Student: A bulky tryptophan, beside an arginine on a helix, stands out in this otherwise largely acidic site. The target is a barstar (barnase inhibitor) domain-containing protein from Pseudomonadota.

Its sequence is: MNRFSVDGKALGDWAKFHDYFAGEFGFPGYYGRNMDAWNDCMSDYCYEHGIVSLRIDDAGALKERNPEIFAALVECSAFINWRATKEGGDPLIVLSYWA

The starting antibody Fv is: VH: QVQLVQSGAEVKKPGASVKVSCKASGYTFTEASINWVRQAPGQGLEWMGDIHPDDGFTQYDKKFQGRVTMTRDTSISTAYMELSRLRSDDTAVYYCARKDYLSIFRDRKDVWGQGTTVTVSS VL: DIQMTQSPSFLSASVGDRVTITCRASQGIHYQLAWYQQKPEKAPKRLIYAADFLSSGVPSRFSGSGSGTEFTLTISSLQPEDFATYYCQQYSYGLSTFGQGTKLEIK

This is the structural model for those sequences.
Amino acid sequence: MNRFSVDGKALGDWAKFHDYFAGEFGFPGYYGRNMDAWNDCMSDYCYEHGIVSLRIDDAGALKERNPEIFAALVECSAFINWRATKEGGDPLIVLSYWA
Amino acid sequence: QVQLVQSGAEVKKPGASVKVSCKASGYTFTEASINWVRQAPGQGLEWMGDIHPDDGFTQYDKKFQGRVTMTRDTSISTAYMELSRLRSDDTAVYYCARKDYLSIFRDRKDVWGQGTTVTVSS
Amino acid sequence: DIQMTQSPSFLSASVGDRVTITCRASQGIHYQLAWYQQKPEKAPKRLIYAADFLSSGVPSRFSGSGSGTEFTLTISSLQPEDFATYYCQQYSYGLSTFGQGTKLEIK
Repeated sequence: MNRFSVDGKALGDWAKFHDYFAGEFGFPGYYGRNMDAWNDCMSDYCYEHGIVSLRIDDAGALKERNPEIFAALVECSAFINWRATKEGGDPLIVLSYWA
Repeated sequence: QVQLVQSGAEVKKPGASVKVSCKASGYTFTEASINWVRQAPGQGLEWMGDIHPDDGFTQYDKKFQGRVTMTRDTSISTAYMELSRLRSDDTAVYYCARKDYLSIFRDRKDVWGQGTTVTVSS
Repeated sequence: DIQMTQSPSFLSASVGDRVTITCRASQGIHYQLAWYQQKPEKAPKRLIYAADFLSSGVPSRFSGSGSGTEFTLTISSLQPEDFATYYCQQYSYGLSTFGQGTKLEIK
């Protein structure tokens, strides 16, 4: 299991959000900086490296500052897990937060 | 209701530029990407690129790289596509479309503008 | 670039027939594929997204299947209003591409 943590404030706008994930997870240069691209790139990372555990520190601040980003992160993490498990595989990403 | 309303038909000469507008209403403009798709007479759909209105990030298909510029004005919820150095084979209907990310957990409707006919003739 | 190869380019069928249209991606795209229907002089209408999810208001005779590189649109019992051109679209990894289209004509 690959463990990561990020300050929720660092994800508080879309530019920072995409910079964090592309940098931390080594997304390719053609990463389209949208959540459809995030779904694919994050899935690829998890299939290559194993389950990702991501803790969001101060998630309440993220939710207050940009509820759209918080919702998208939660929804898309659930979506890639749903896709992985509908084929009989394991979940790809585990989010943890208090918000 | 969610709507995208595009500017009217244009007739241009080769070498000119065209700028098509796409005004959004009925949703928060900065929450979803605007995609531009064209269709030449009798031909298939051709994706040109997109813009995310929040930060203005753009991507273009390599066929249009260097000739297309996509912009937006968030104060009037309007996206723009400008195509320069027009040729006769740029004659097409140009569509804008709101494209949100597609997950199974929210009802995300795909919304298209009515299309803008651009005719390039000498 | 991800290329989408759609087949057949042209299909003639009768009302009530089961028809199948396929798309192949040049590399894996997970489930990030949509199907569109377009009638003459109209904007395209999305039928299917995420490979097999039916868009709101689309009749249940439309269905999608596939993952990775191979995808299928099926119309289980063709109706007169299904006479149209059908496109697949991948929306994976940042850039998007359409297949070249399948024109469906009713015999």

Tutor: Every structure and outcome here comes from computational prediction, with no binding experiment behind it. Numbering is sequential along each chain. Antibody residues are marked heavy or light; the rest are the target's.

Student: Does heavy F29S+E31Y+F57Y+S103V cost us any binding?

Tutor: No, it gains predicted binding and becomes the current lead. Heavy E31 sits near the like-charged E68, whereas tyrosine packs against W14 and hydrogen-bonds to H18 and the R33 backbone. Relieving that repulsion plausibly helps, but the four substitutions share the credit.

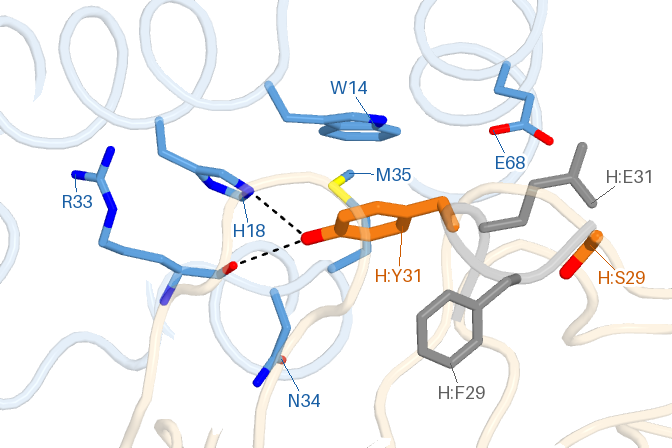
Heavy E31Y+F29S near W14, H18, R33 and E68, with old side chains gray, new ones orange and target residues blue. Throughout, dashed lines are the polar contacts of just the one model drawn; the text counts only contacts that most of the models share.

Student: Does heavy H52L+L102R with light Y31A+D52Q improve binding?

Tutor: No, predicted binding is far worse. The lead's heavy L102 rests against W14, E68 and A72, and light D52 forms salt bridges with R83 and K86. The variant cannot be placed reliably, so its contacts are unknown.

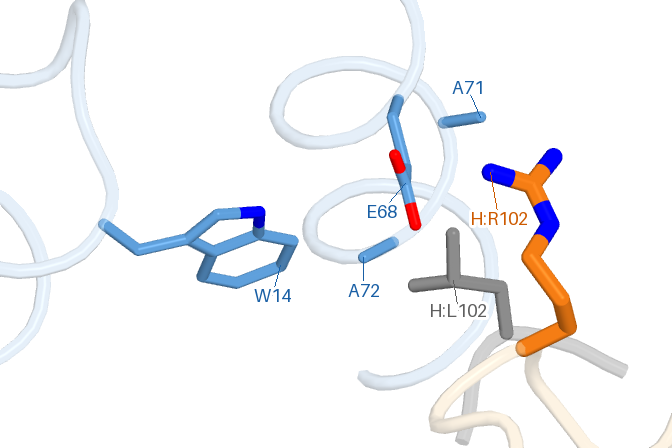
Heavy L102R with W14, E68, A71 and A72.

Student: Is heavy H52W+D54F+V103Y+F105K an improvement or a liability?

Tutor: A large predicted liability. Heavy F105 lies against E75, A78, F79 and W82, where lysine finds no stable hold. Leaving that mostly nonpolar patch may outweigh the new contact between heavy F54 and W14.

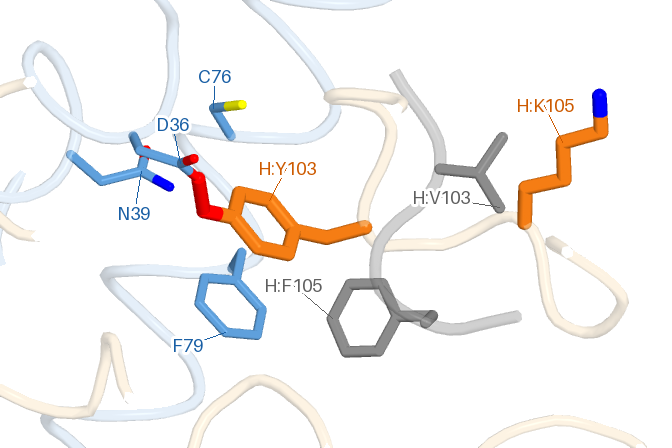
Heavy F105K+V103Y near D36, N39, C76 and F79, with the old binder overlaid on the new pose.

Student: Do we lose anything with heavy D54N+Y57I+F105V and light Y31S?

Tutor: Yes, modelled binding falls. Valine loses the packing of heavy F105, and light S31 only grazes F79 and R83, which tyrosine rests against. Both may be too short, though neither is tested alone.

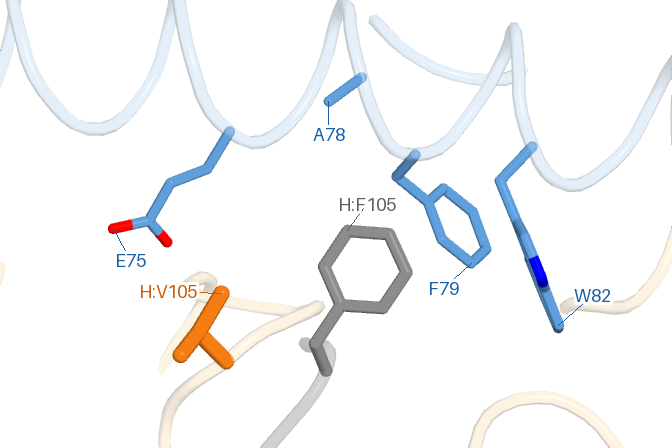
Heavy F105V with E75, A78, F79 and W82.

Student: Does light Y91P+S92D strengthen binding?

Tutor: No, it is predicted to be much weaker, with no trustworthy pose. In the lead, light Y91 meets D36 and light S92 hydrogen-bonds to D40. Proline could distort the loop, and aspartate could repel those acids.

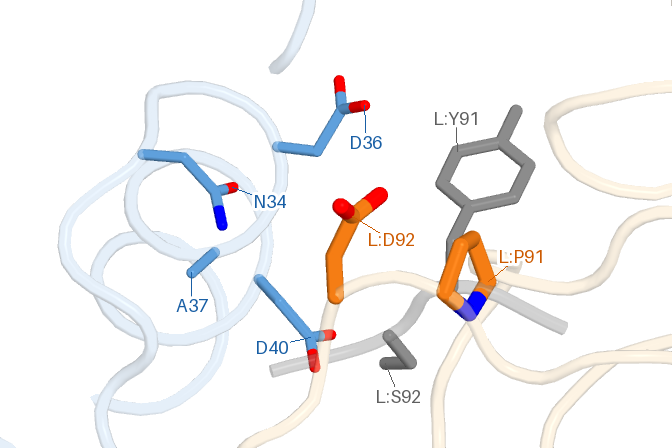
Light Y91P+S92D with N34, D36, A37 and D40.

Student: Does heavy K99Y help or hurt?

Tutor: It hurts predicted binding badly. Lysine forms a salt bridge with D36; tyrosine makes no lasting contact, and heavy Y31 loses its bonds to H18 and R33. Either the missing charge or the ring's bulk could be responsible.

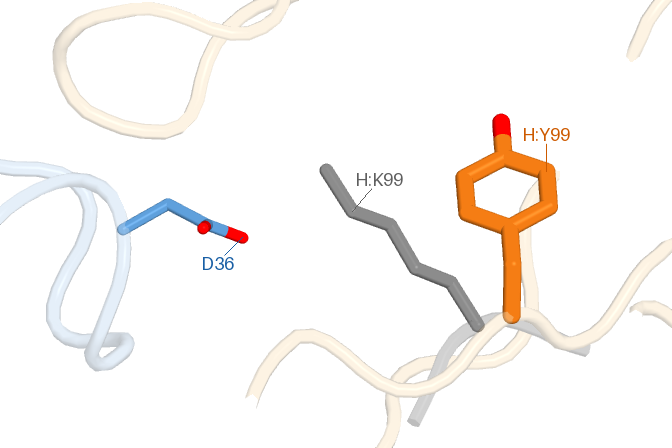
Heavy K99Y with D36.

Student: Is there a cost to light Y93Q?

Tutor: Yes, a large loss of computed binding. Glutamine keeps the backbone hydrogen bonds and the contact with target Y30, but loses packing on D40, C41 and D44 and the hydrogen bond to D44. That suggests the tyrosine side chain itself matters.

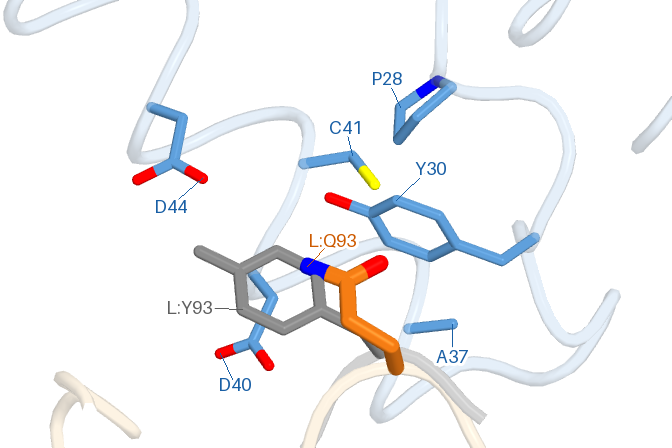
Light Y93Q with target Y30, D40, C41 and D44.

Student: Does heavy Y31E+H52S+Y101K+V103E improve binding?

Tutor: No, the prediction is far worse. Heavy E31 again puts negative charge beside E68, and heavy K101 touches W14 in place of tyrosine's packing on N34 and D36. Both may contribute.

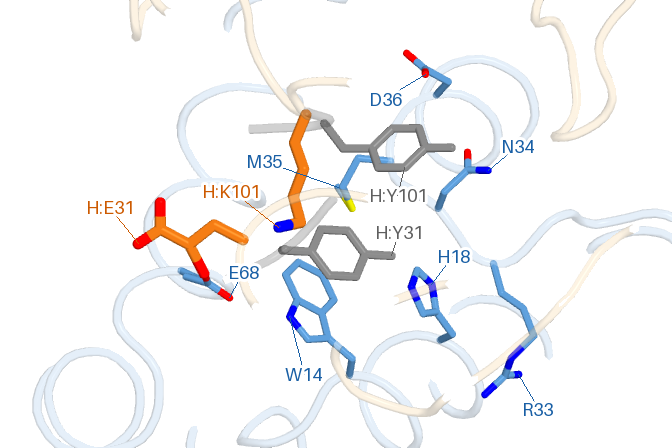
Heavy Y31E+Y101K with W14, N34, D36 and E68.

Student: Is heavy Y101T+F105A with light Y91K+Y93H a gain or a liability?

Tutor: A severe predicted liability. The replaced rings cover N34, D36, the D40 region and the F79 patch. Losing so much packing is a likely cause, but there is no dependable pose to inspect.

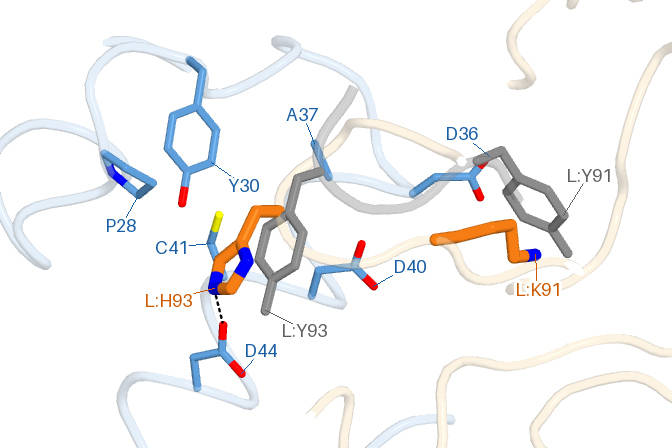
Light Y91K+Y93H with target Y30, D36, D40 and D44.

Student: Does heavy Y31V+F105H+R108Y with light S92K cost us anything?

Tutor: Yes, modelled binding drops sharply. Light K92 trades a hydrogen bond for a salt bridge with D40. That apparently cannot offset losing heavy R108's bridge to D36, heavy F105's packing and heavy Y31's hydrogen bonds.

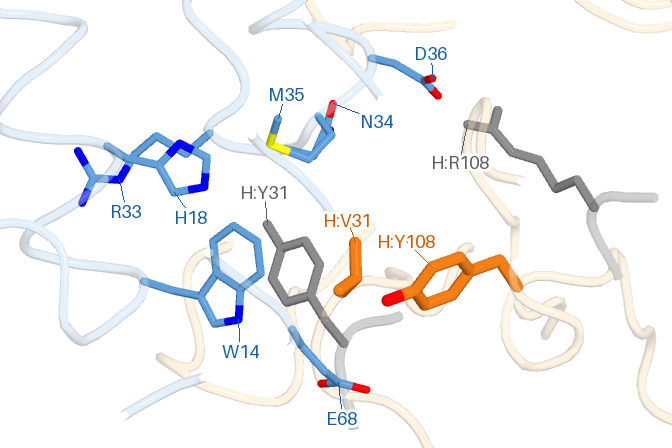
Heavy Y31V+R108Y with W14, H18, D36 and E68.

Student: Does heavy Y31E+L102V with light Q32Y+Y93W bind better?

Tutor: No, it is expected to bind far worse, and its placement is uncertain. The lead's light Q32 and light Y93 hydrogen-bond around D36, D40 and D44. Larger rings might disturb that network, while heavy E31 might repel E68.

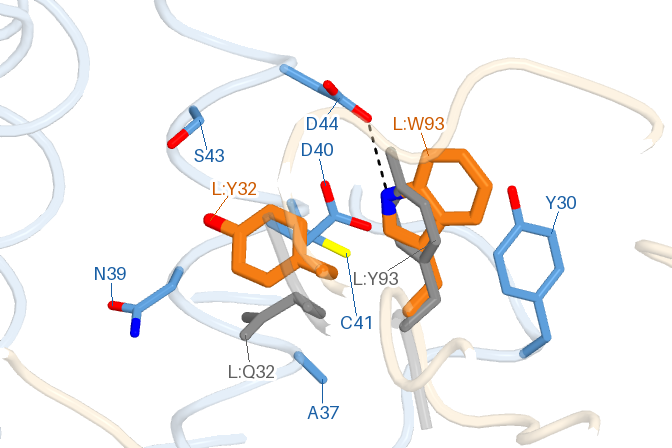
Light Q32Y+Y93W with target Y30, D40, C41 and D44.

Student: Does heavy H52N+V103G improve binding, or is it a liability?

Tutor: It improves predicted binding and becomes the current lead. Heavy N52 gives up histidine's contact with N34, while heavy G103 makes a backbone hydrogen bond to E75, which valine only brushes. Glycine's flexibility may let the loop settle, though the two effects cannot be separated.

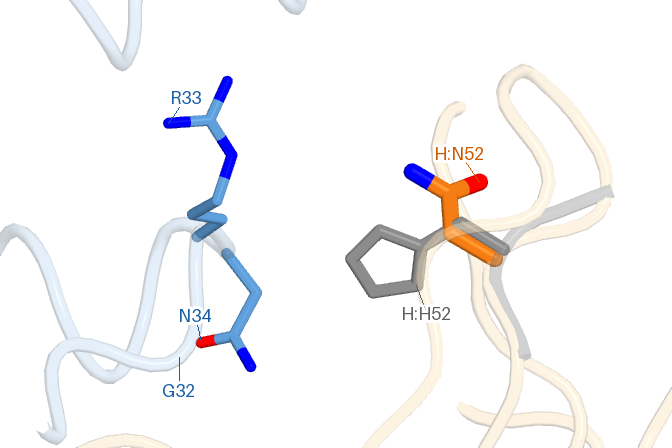
Heavy H52N with G32, R33 and N34.

Student: Do we pay for light D52Q?

Tutor: Yes, with a steep fall in predicted binding. Aspartate's salt bridges to R83 and K86 vanish, and glutamine merely skims W82 and K86. This basic corner appears to need a negative partner.

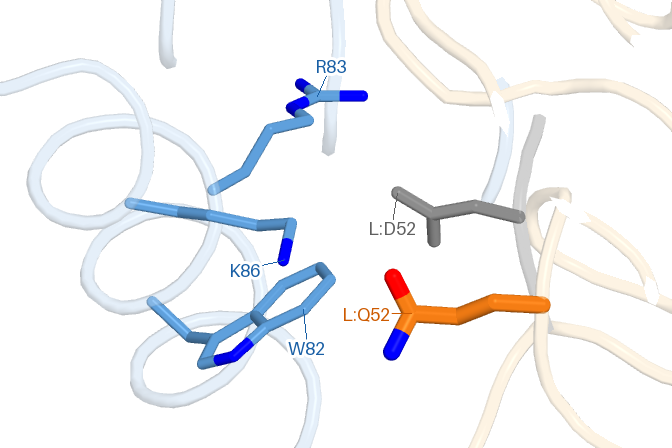
Light D52Q with W82, R83 and K86.

Student: Does light I29A+Y31V+F53L+Y93L improve binding?

Tutor: No, computed binding is much worse, and the pose shifts. Light V31 loses tyrosine's contacts with F79 and R83, light L53 loses F79, and light L93 loses C41 and D44. Aliphatic side chains seem unable to replace these rings collectively.

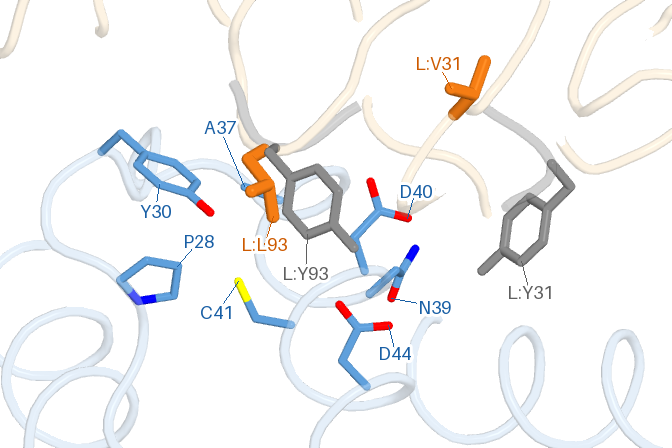
Light Y31V+Y93L with target Y30, D40, C41 and D44.

Student: Is light Y93R a help or a liability?

Tutor: A major predicted liability. Arginine gains a salt bridge with D40 but surrenders tyrosine's contacts with C41 and D44. Fit seems to matter more here than opposite charge.

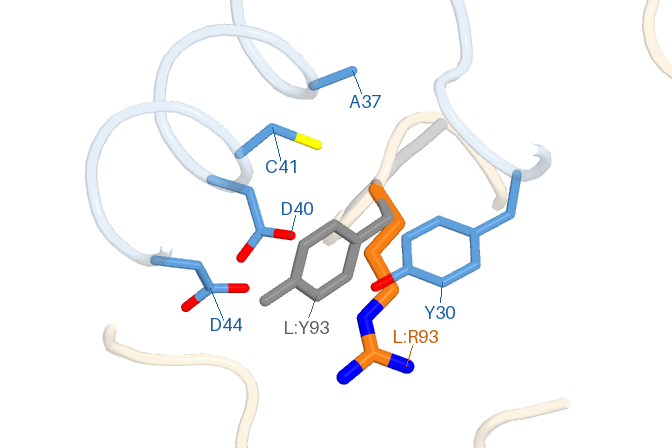
Light Y93R with target Y30, D40, C41 and D44.

Student: Does heavy D110E cost any binding?

Tutor: No, predicted binding rises, making this the current lead. Neither acid contacts the target steadily, and some contacts elsewhere disappear, including heavy K99's bridge to D36. The contacts do not explain the gain.

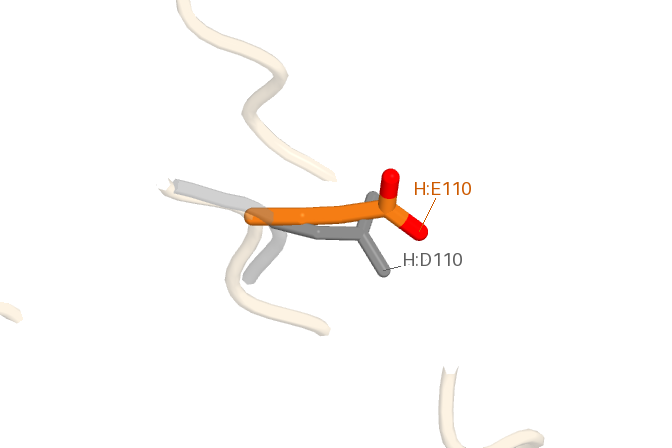
Heavy D110E, with no target residue near enough to draw.

Student: Does heavy Y31D+Y101F with light Q32Y+Y93W improve binding?

Tutor: No, it is modelled as far weaker. Heavy F101 preserves the packing on N34 and D36, but heavy D31 loses M35 and the backbone bond to E68. Light W93 reaches P28 yet loses C41 and the D44 hydrogen bond. Those losses may add up.

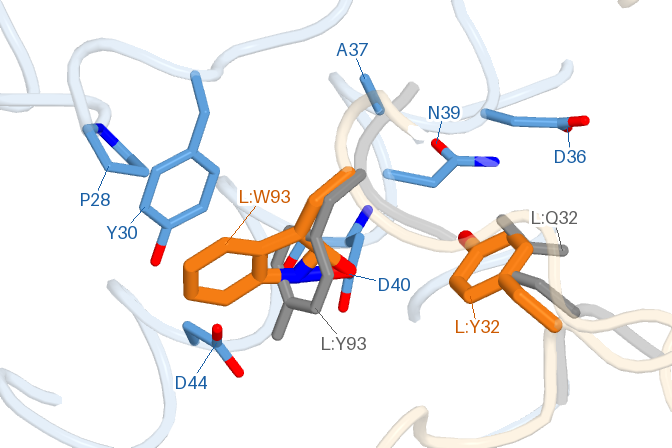
Light Q32Y+Y93W with target P28, Y30, D36, D40 and D44.

Student: Does heavy T30Y improve binding, or is it a liability?

Tutor: Neither; predicted binding is about the same, so the current lead stays. Threonine and tyrosine both make only glancing contact with E68, so the ring seems to add little.

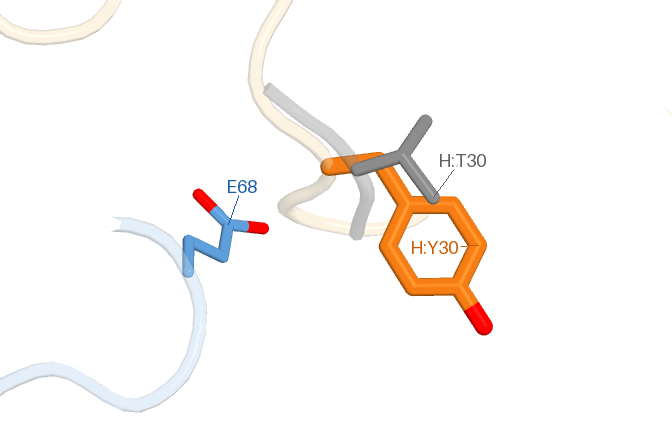
Heavy T30Y with E68.

Student: Which design comes out best overall?

Tutor: The one carrying heavy F29S+E31Y+H52N+F57Y+S103G+D110E, with the light chain unchanged. Its interface is confidently modelled, and its predicted binding is far better than the start's.

Its sequence is: VH: QVQLVQSGAEVKKPGASVKVSCKASGYTSTYASINWVRQAPGQGLEWMGDINPDDGYTQYDKKFQGRVTMTRDTSISTAYMELSRLRSDDTAVYYCARKDYLGIFRDRKEVWGQGTTVTVSS VL: DIQMTQSPSFLSASVGDRVTITCRASQGIHYQLAWYQQKPEKAPKRLIYAADFLSSGVPSRFSGSGSGTEFTLTISSLQPEDFATYYCQQYSYGLSTFGQGTKLEIK

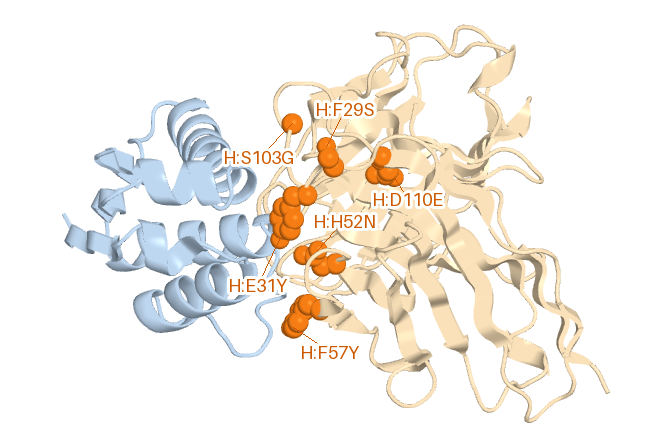
The whole final complex, with the target pale blue, the binder pale orange and side chains that differ from the start as orange spheres.

Student: So what does this target want from a binder?

Tutor: The predictions most clearly favor tyrosine at light 93, spanning target Y30, D40, C41 and D44, and aspartate at light 52, facing R83 and K86. They also prefer lysine to tyrosine at heavy 99, although its salt bridge is absent from the best design.

With less certainty, because the substitutions come in groups, they favor phenylalanine at heavy 105 and aromatic rings at light 31 and 53 around F79, W82 and R83, plus tyrosine at heavy 31 against W14. Around D36 and D40, they favor rings at heavy 101 and light 91, arginine at heavy 108, and neutral hydrogen-bond partners at light 32 and 92. Glycine suits heavy 103, whose backbone meets E75.

They argue against putting acids near E68 or D40, shrinking the interface rings, and trading a well-fitted tyrosine for a positive charge just because the site is acidic.